# Fitting a nanobody to a charged face of dynein light chain

The site on this dynein light chain from Cyclophyllidea posed a problem of mixed chemistry. Acidic and basic side chains lay along its helices, beside nonpolar residues and a strand at the N-terminus. A nanobody binding there had to accommodate both, although covering a charge costs it favorable interactions with water. All structures and binding changes described here came from a computational model, not from observation.

Target sequence: MSLQKLKIDCEEGLLDTAIEAARKALSQSDSNRSRASYVRRVMDEKYGQAWCCVVGRDFGSELPYLPNHFAFFTVDNVSFLVCKSSENVIT

Starting nanobody: QVQLQESGGGLVQAGGSLRLSCAVSGITVSSANTYWYRQAPGKQRELVAIIFKDGAQMYADSAKGRFTISRDNTKNTVYLQMDNLKPEDTAVYYCNAKRGGPSYWGQGTQVTVSS

The two are predicted to dock like this:
């Protein structure tokens, strides 16, 4: 598998969790929606709600996020954007 | 106490090969994710390769196809085989292990690739 870090603003342990979750999501499903749902749930469970995850091949993004809670990277040409935008965001 | 010790660095001509070793004590290598990083003078440290607890491998684009990470559980050691080396690969190479929280670093081994 090939990893490319595009933009990282998080602690090493959080990044490691996100990368490992992304690797597992790729092995479990071909659906980007299911991949995003899996990664988001892993991050919510370990680090508290509420996380966002976007999965795709080629997209632009501009998102506000909490400092030290953002990881944007590619595994085998599939991009994962993982962030937490606010402690007080209600969905 | 967990200790990581890199070895196998040195001076090599472009196109050559080196095998780096990361000898681990204090934890079992199969209980941790192990990373190879490198840092060239004046540059930020960059990830080269990962071997996960389950043995899956991941490579940075700059290393894919030329470098191979592997693990020997009986020797409690992680390796980085570096083939077709280029002057741009010149750096201090560090191994790092993470096990559910704290991370552990080696002291680094110098790799120098001359043209």
């Amino acid at each position: 598998m090939s990893l490319q870090k595009l933009k990282i603003d998080c602690e090493e342990g959080l990044l490691d969790t996100a990368i490992e979750a992304a690797r597992k999501a790729l092995s479990q499903s071909d659906s980007n929606r299911s991949r995003a749902s899996y990664v988001r749930r892993v991050m919510d469970e370990k680090y508290g709600q509420a996380w966002c995850c976007v999965v795709g091949r080629d997209f632009g993004s501009e998102l506000p996020y909490l400092p030290n809670h953002f990881a944007f990277f590619t595994v085998d040409n599939v991009s994962f954007l993982v962030c937490k935008s606010s402690e007080n965001v209600i969905t | 106490q967990v200790q990581l010790q890199e070895s196998g660095g040195g001076l090599v001509q472009a196109g050559g090969s080196l095998r780096l070793s990361c000898a681990v004590s204090g934890i079992t290598v199969s209980s941790a994710n192990t990373y190879w990083y490198r840092q060239a003078p004046g540059k930020q440290r960059e990830l080269v390769a990962i071997i996960f607890k389950d043995g899956a491998q991941m490579y940075a684009d700059s290393a894919k196809g030329r470098f191979t990470i592997s693990r020997d559980n009986t020797k409690n050691t992680v390796y980085l085989q570096m083939d077709n080396l280029k002057p741009e690969d010149t750096a201090v190479y560090y191994c790092n292990a993470k096990r559910g929280g704290p991370s552990y670093w080696g002291q680094g081994t110098q790799v120098t690739v001359s043209s």

Numbering runs sequentially along each chain rather than by an antibody scheme. Each candidate was built on, and compared with, the reference, meaning the best design up to that point. Substitutions always refer to the nanobody.

## CDR2 and the neighboring loops

The first candidate combined Met58 to His and Tyr59 to Asn, and predicted binding was greatly reduced. In the reference, Met58 in CDR2 lay against target Met1, Leu3, Ile19, Arg23 and Val75, while Tyr59 formed backbone hydrogen bonds with target Met1 and Leu3. The candidate could not be placed reliably. Polar histidine probably suited that largely nonpolar patch poorly, though either substitution could have been responsible.

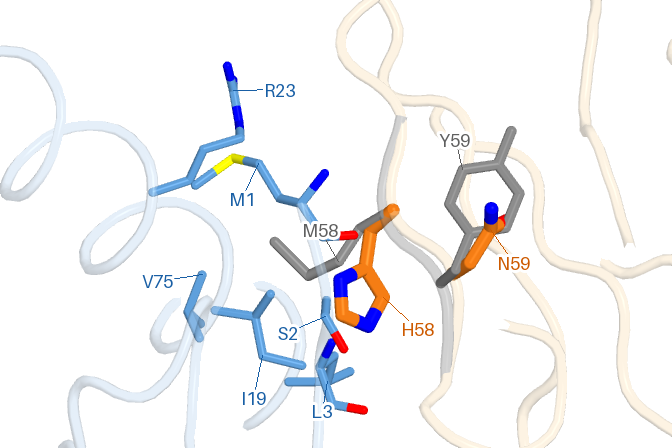
Met58 to His and Tyr59 to Asn, overlaid on the reference pose near target Met1, Leu3 and Ile19, with old side chains gray, new ones orange and target residues blue. These views use one predicted model apiece and draw its polar contacts as dashes; some don't hold up in repeat predictions, and the text doesn't count them.

With Val29 to Ala and Asn33 to Arg in CDR1, plus Lys98 to Arg in CDR3, predicted affinity decreased sharply. Asn33 had only grazed target Glu20, and the other two had no persistent contacts. No dependable binding geometry emerged, and the old contacts did not explain why.

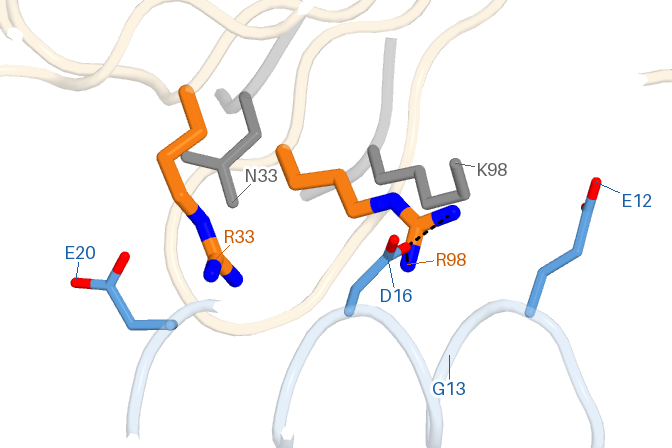
Lys98 to Arg and Asn33 to Arg, with target Glu12, Asp16 and Glu20.

Phe52 to Ile with Gln57 to Met also caused a large decrease in predicted affinity, leaving the pose uncertain. Phe52 had rested on target Glu20 and Arg23, whose side-chain stems a flat ring may cover better than branched isoleucine. Gln57 had bonded to target Met1 through backbone atoms, which methionine also has.

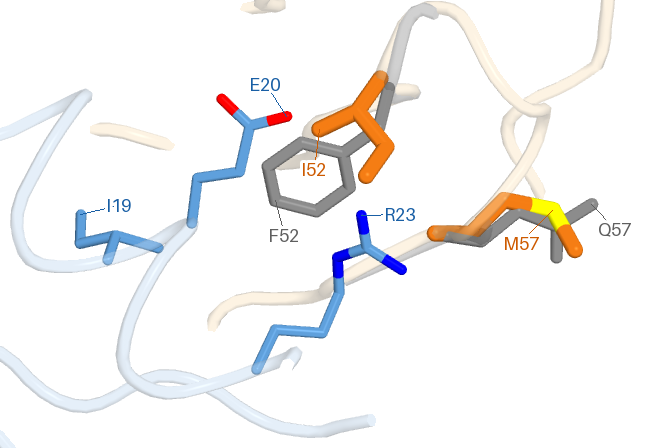
Phe52 to Ile and Gln57 to Met, overlaid on the reference pose near target Ile19, Glu20 and Arg23.

Predicted binding was greatly reduced by Met58 to Pro with Tyr59 to Arg, and the model found no convincing placement. Proline lacks methionine's reach and restricts the backbone, so it may have disturbed both the nonpolar contact and the adjacent hydrogen bonds to target Met1 and Leu3.

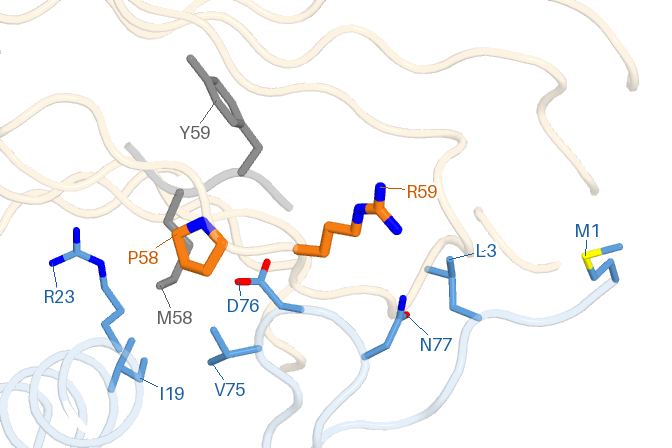
Met58 to Pro and Tyr59 to Arg, with target Met1, Leu3, Ile19 and Val75.

Pairing Phe52 to Asn with Met58 to Tyr brought another steep decrease in predicted affinity and an unresolved pose. Asparagine offered less surface to target Glu20 and Arg23, while a rigid tyrosine may not have fitted where flexible methionine had.

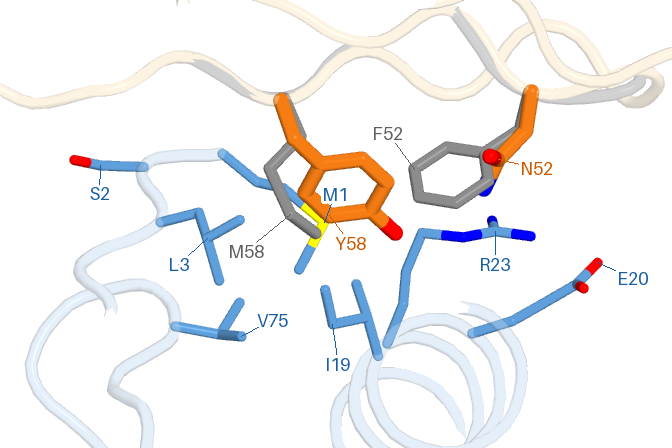
Met58 to Tyr and Phe52 to Asn, overlaid on the reference pose near target Leu3, Ile19, Glu20 and Arg23.

## CDR3 and the helical face

For Ala32 to Tyr, Ala56 to Gly and Gly100 to Asp, predicted affinity increased, and this candidate became the reference. Asp100 formed a salt bridge with target Lys46, where glycine had made no lasting contact. Position 32 stayed clear of the target, and position 56 still only brushed target Arg23. The new charge pair was a plausible contributor, but its effect was not isolated.

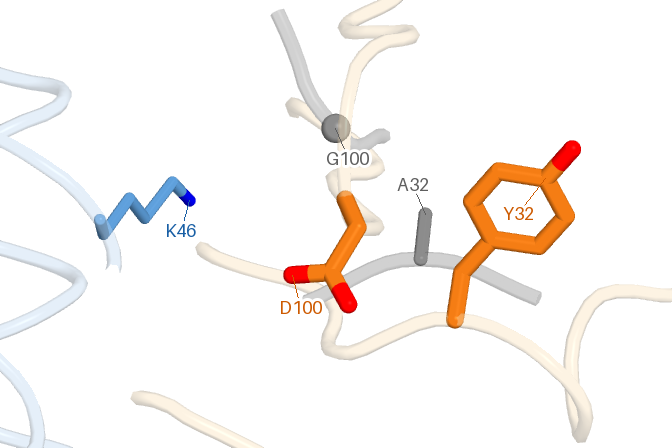
Gly100 to Asp and Ala32 to Tyr, with target Lys46.

The next candidate carried Tyr35 to Asp, Lys98 to Arg and Pro102 to Leu, and predicted binding was reduced. Arg98 kept the contact that lysine now made with target Asp16 and added a salt bridge. Asp35 lost tyrosine's contact with that same residue, and position 102 remained out of contact. The added bridge did not carry this combination.

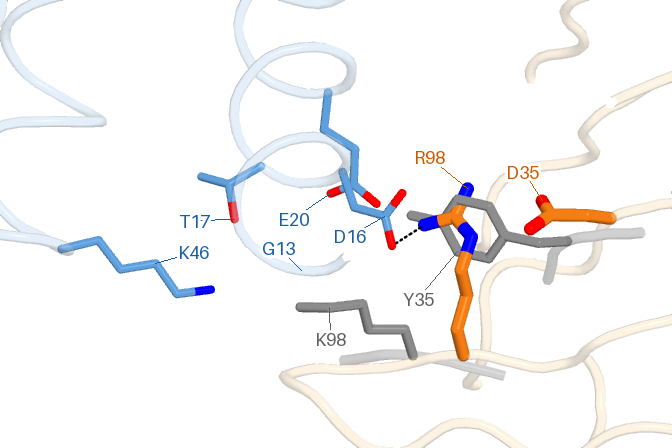
Lys98 to Arg and Tyr35 to Asp, with target Asp16, Glu20 and Lys46.

Phe52 to Thr, Asp54 to Glu and Asp100 to Gln together decreased predicted affinity greatly, with no reliable pose. They removed the ring over target Glu20 and Arg23, lengthened the acid paired with Arg23, and neutralized the partner of target Lys46. Any of these could have mattered.

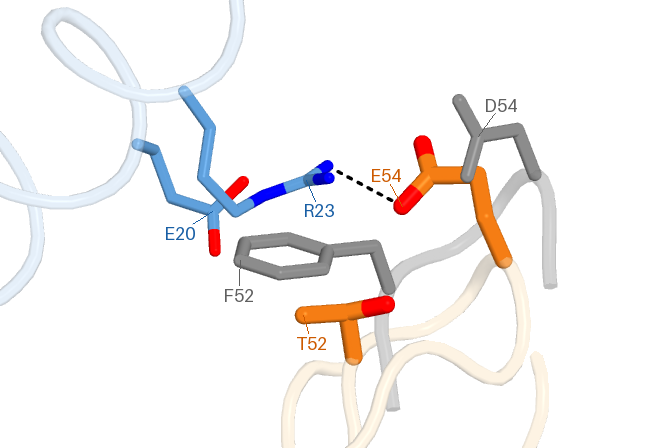
Phe52 to Thr and Asp54 to Glu, with target Glu20 and Arg23.

Predicted affinity decreased with Lys53 to Val, Tyr59 to Phe and Lys98 to Gly. Phe59 preserved the backbone bonds to target Met1 and Leu3. Val53 lost a marginal contact with target Glu20, and Gly98 no longer reached target Asp16. Removing two positive charges near an acidic surface was a likely cost.

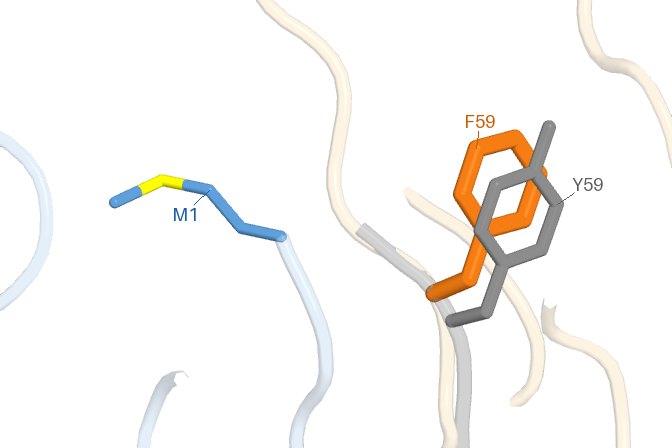
Tyr59 to Phe, with target Met1.

After Asp54 to Tyr, Gly56 to Trp and Lys98 to His, predicted binding was greatly reduced and the placement was doubtful. Tyrosine could not replace the salt bridge to target Arg23, and tryptophan may have crowded that residue. Histidine, usually neutral, was probably a poorer neighbor than lysine for target Asp16.

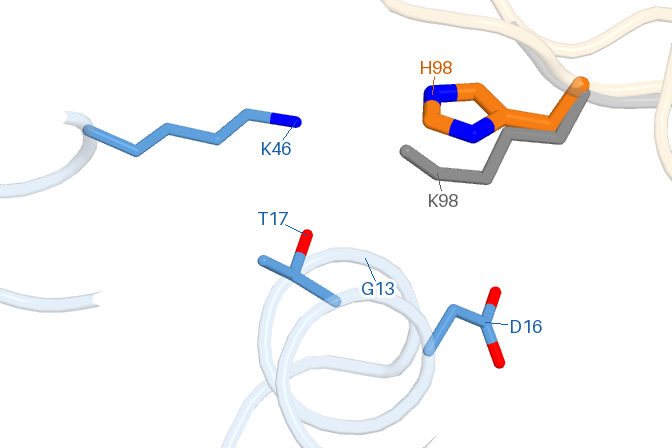
Lys98 to His, overlaid on the reference pose near target Asp16, Thr17 and Lys46.

## CDR1 and the acidic side chains

Asn33 to Arg with Lys98 to Arg improved predicted binding, and both were carried forward. Arg33 replaced a hydrogen bond that asparagine now made to target Glu20 with salt bridges to Asp16 and Glu20. Arg98 bridged target Glu12 and Asp16, while nanobody Tyr35 switched to hydrogen bonding with Asp16. Arginine's long reach and broad charged group plausibly suited these spaced acids. The same pair had fared poorly alongside Val29 to Ala in the starting design, so context mattered.

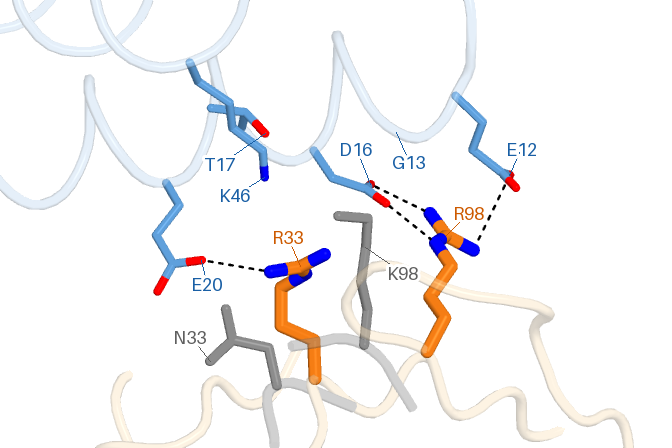
Lys98 to Arg and Asn33 to Arg, with target Glu12, Asp16, Glu20 and Lys46.

Arg33 to Trp with Asp54 to Leu produced a large decrease in predicted affinity and no trustworthy pose. Neither nonpolar replacement could supply the former salt bridges to target Asp16, Glu20 and Arg23, which probably left those charges poorly compensated.

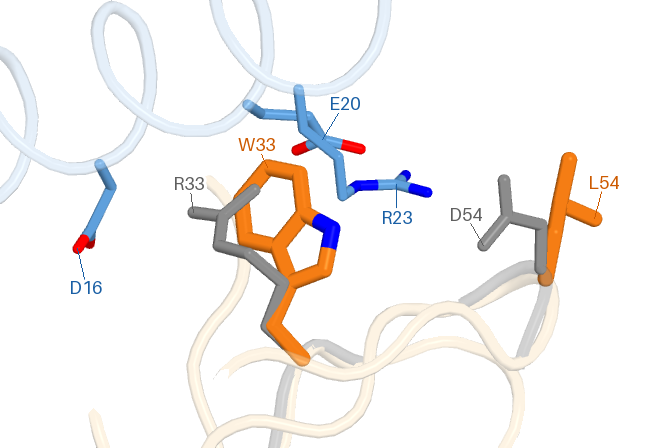
Arg33 to Trp and Asp54 to Leu, overlaid on the reference pose near target Asp16, Glu20 and Arg23.

With Gln57 to Thr and Asp100 to Gly, predicted binding was essentially unchanged, and the reference was kept. Thr57 only grazed target Met1, losing the backbone bond, and the bridge to target Lys46 disappeared. Either both interactions were dispensable here or the substitutions offset each other.

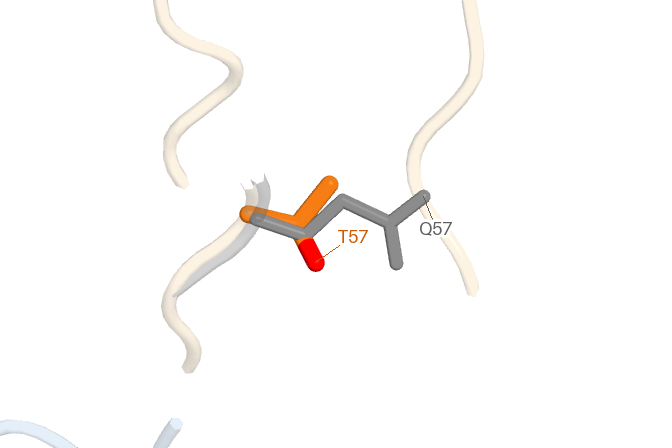
Gln57 to Thr, with no target residue near enough to be drawn.

Predicted affinity decreased greatly for Arg33 to Asn, Gly56 to Ala and Gln57 to Thr. Asn33 made a hydrogen bond to target Glu20 in place of arginine's salt bridges. Ala56 leaned on target Arg23, nanobody Tyr35 settled against target Asp16, and Thr57 again lost the backbone bond. Since Thr57 had just been tolerated, the missing arginine was the leading suspect, although Ala56 could not be excluded.

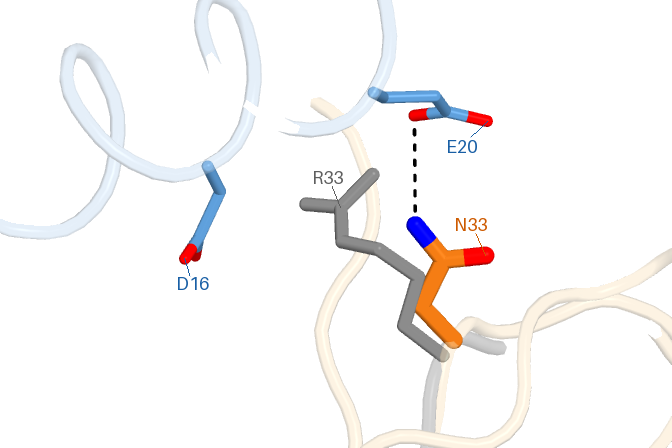
Arg33 to Asn, with target Asp16 and Glu20.

Combining Arg33 to Lys, Asp54 to Glu and Arg98 to His greatly reduced predicted binding, and the pose became uncertain. Two substitutions conserved charge but altered the geometry of side chains that had bridged target Asp16, Glu20 and Arg23. His98 probably could not sustain the bridges to target Glu12 and Asp16.

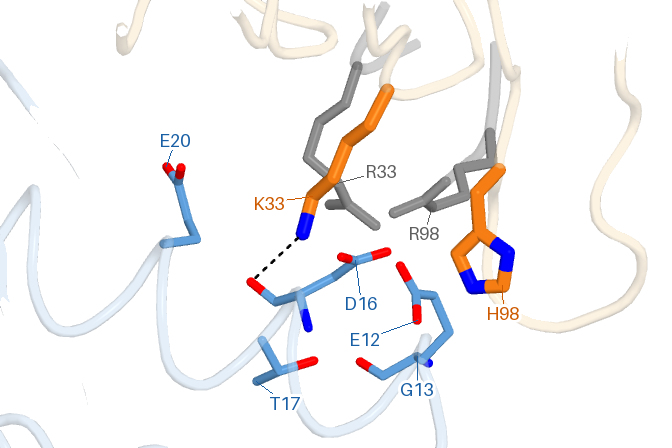
Arg33 to Lys and Arg98 to His, with target Glu12, Asp16 and Glu20.

## The rim and the N-terminal strand

Tyr35 to Asp, Lys53 to Arg and Gln57 to Thr increased predicted affinity, giving a new reference. Asp35 lost the hydrogen bond to target Asp16, position 53 stayed out of contact, and Thr57 gave up the backbone bond to target Met1. Nanobody Arg33 also lost its bridge to target Glu20, and both it and Arg98 lost some packing. The contacts did not explain the gain.

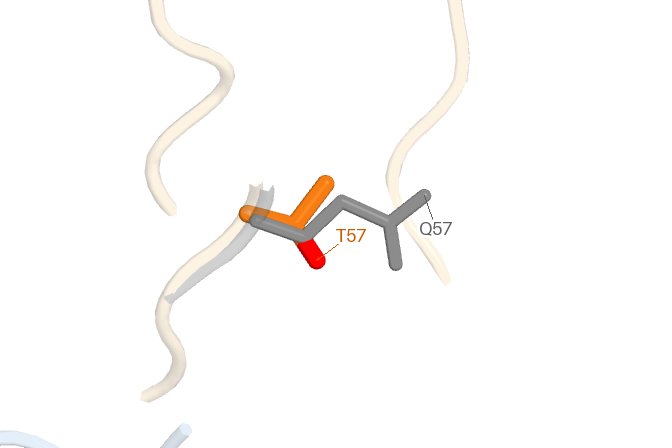
Gln57 to Thr, with no target residue within drawing range.

Predicted binding was greatly reduced by Ile50 to Val with Tyr59 to Asp. Val50 lost a faint contact with target Leu3. Asp59 retained the backbone bonds, but framework Lys64 lost its contact with target Ser2 and its salt bridge to target Asp76. The new acid may have diverted Lys64, or the missing ring may have supported this edge.

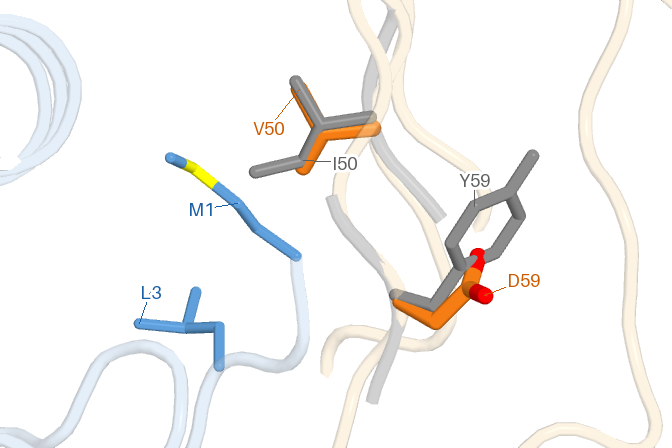
Tyr59 to Asp and Ile50 to Val, with target Met1 and Leu3.

## What the site favored

The best design carried Tyr32, Arg33, Asp35, Arg53, Gly56, Thr57, Arg98 and Asp100. Its predicted binding was greatly improved over the start, with moderate confidence in the modelled interface.

Final nanobody: QVQLQESGGGLVQAGGSLRLSCAVSGITVSSYRTDWYRQAPGKQRELVAIIFRDGGTMYADSAKGRFTISRDNTKNTVYLQMDNLKPEDTAVYYCNARRDGPSYWGQGTQVTVSS

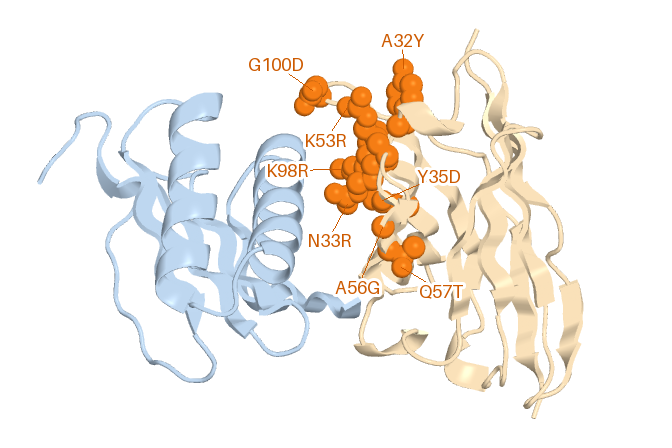
The final complex, with the target pale blue, the nanobody pale orange and side chains that differ from the start as orange spheres.

The predictions favored long, positive side chains at nanobody positions 33 and 98, with arginines facing target Asp16 and Glu12. In CDR2 they favored aromatic Phe52 over target Glu20 and Arg23, short acidic Asp54 paired with Arg23, and flexible Met58 on the nonpolar patch around target Leu3, Ile19 and Val75. Tyr59 supplied backbone bonds to the target's N-terminal strand, with Lys64 nearby bridging target Asp76. The bridge from Asp100 to target Lys46 appeared optional.

The predictions argued against removing the charges at 33, 54 and 98, losing the ring at 52, or putting polar or rigid residues at 58 or an acid at 59. Because substitutions always came in groups, these preferences remained inferences about individual positions.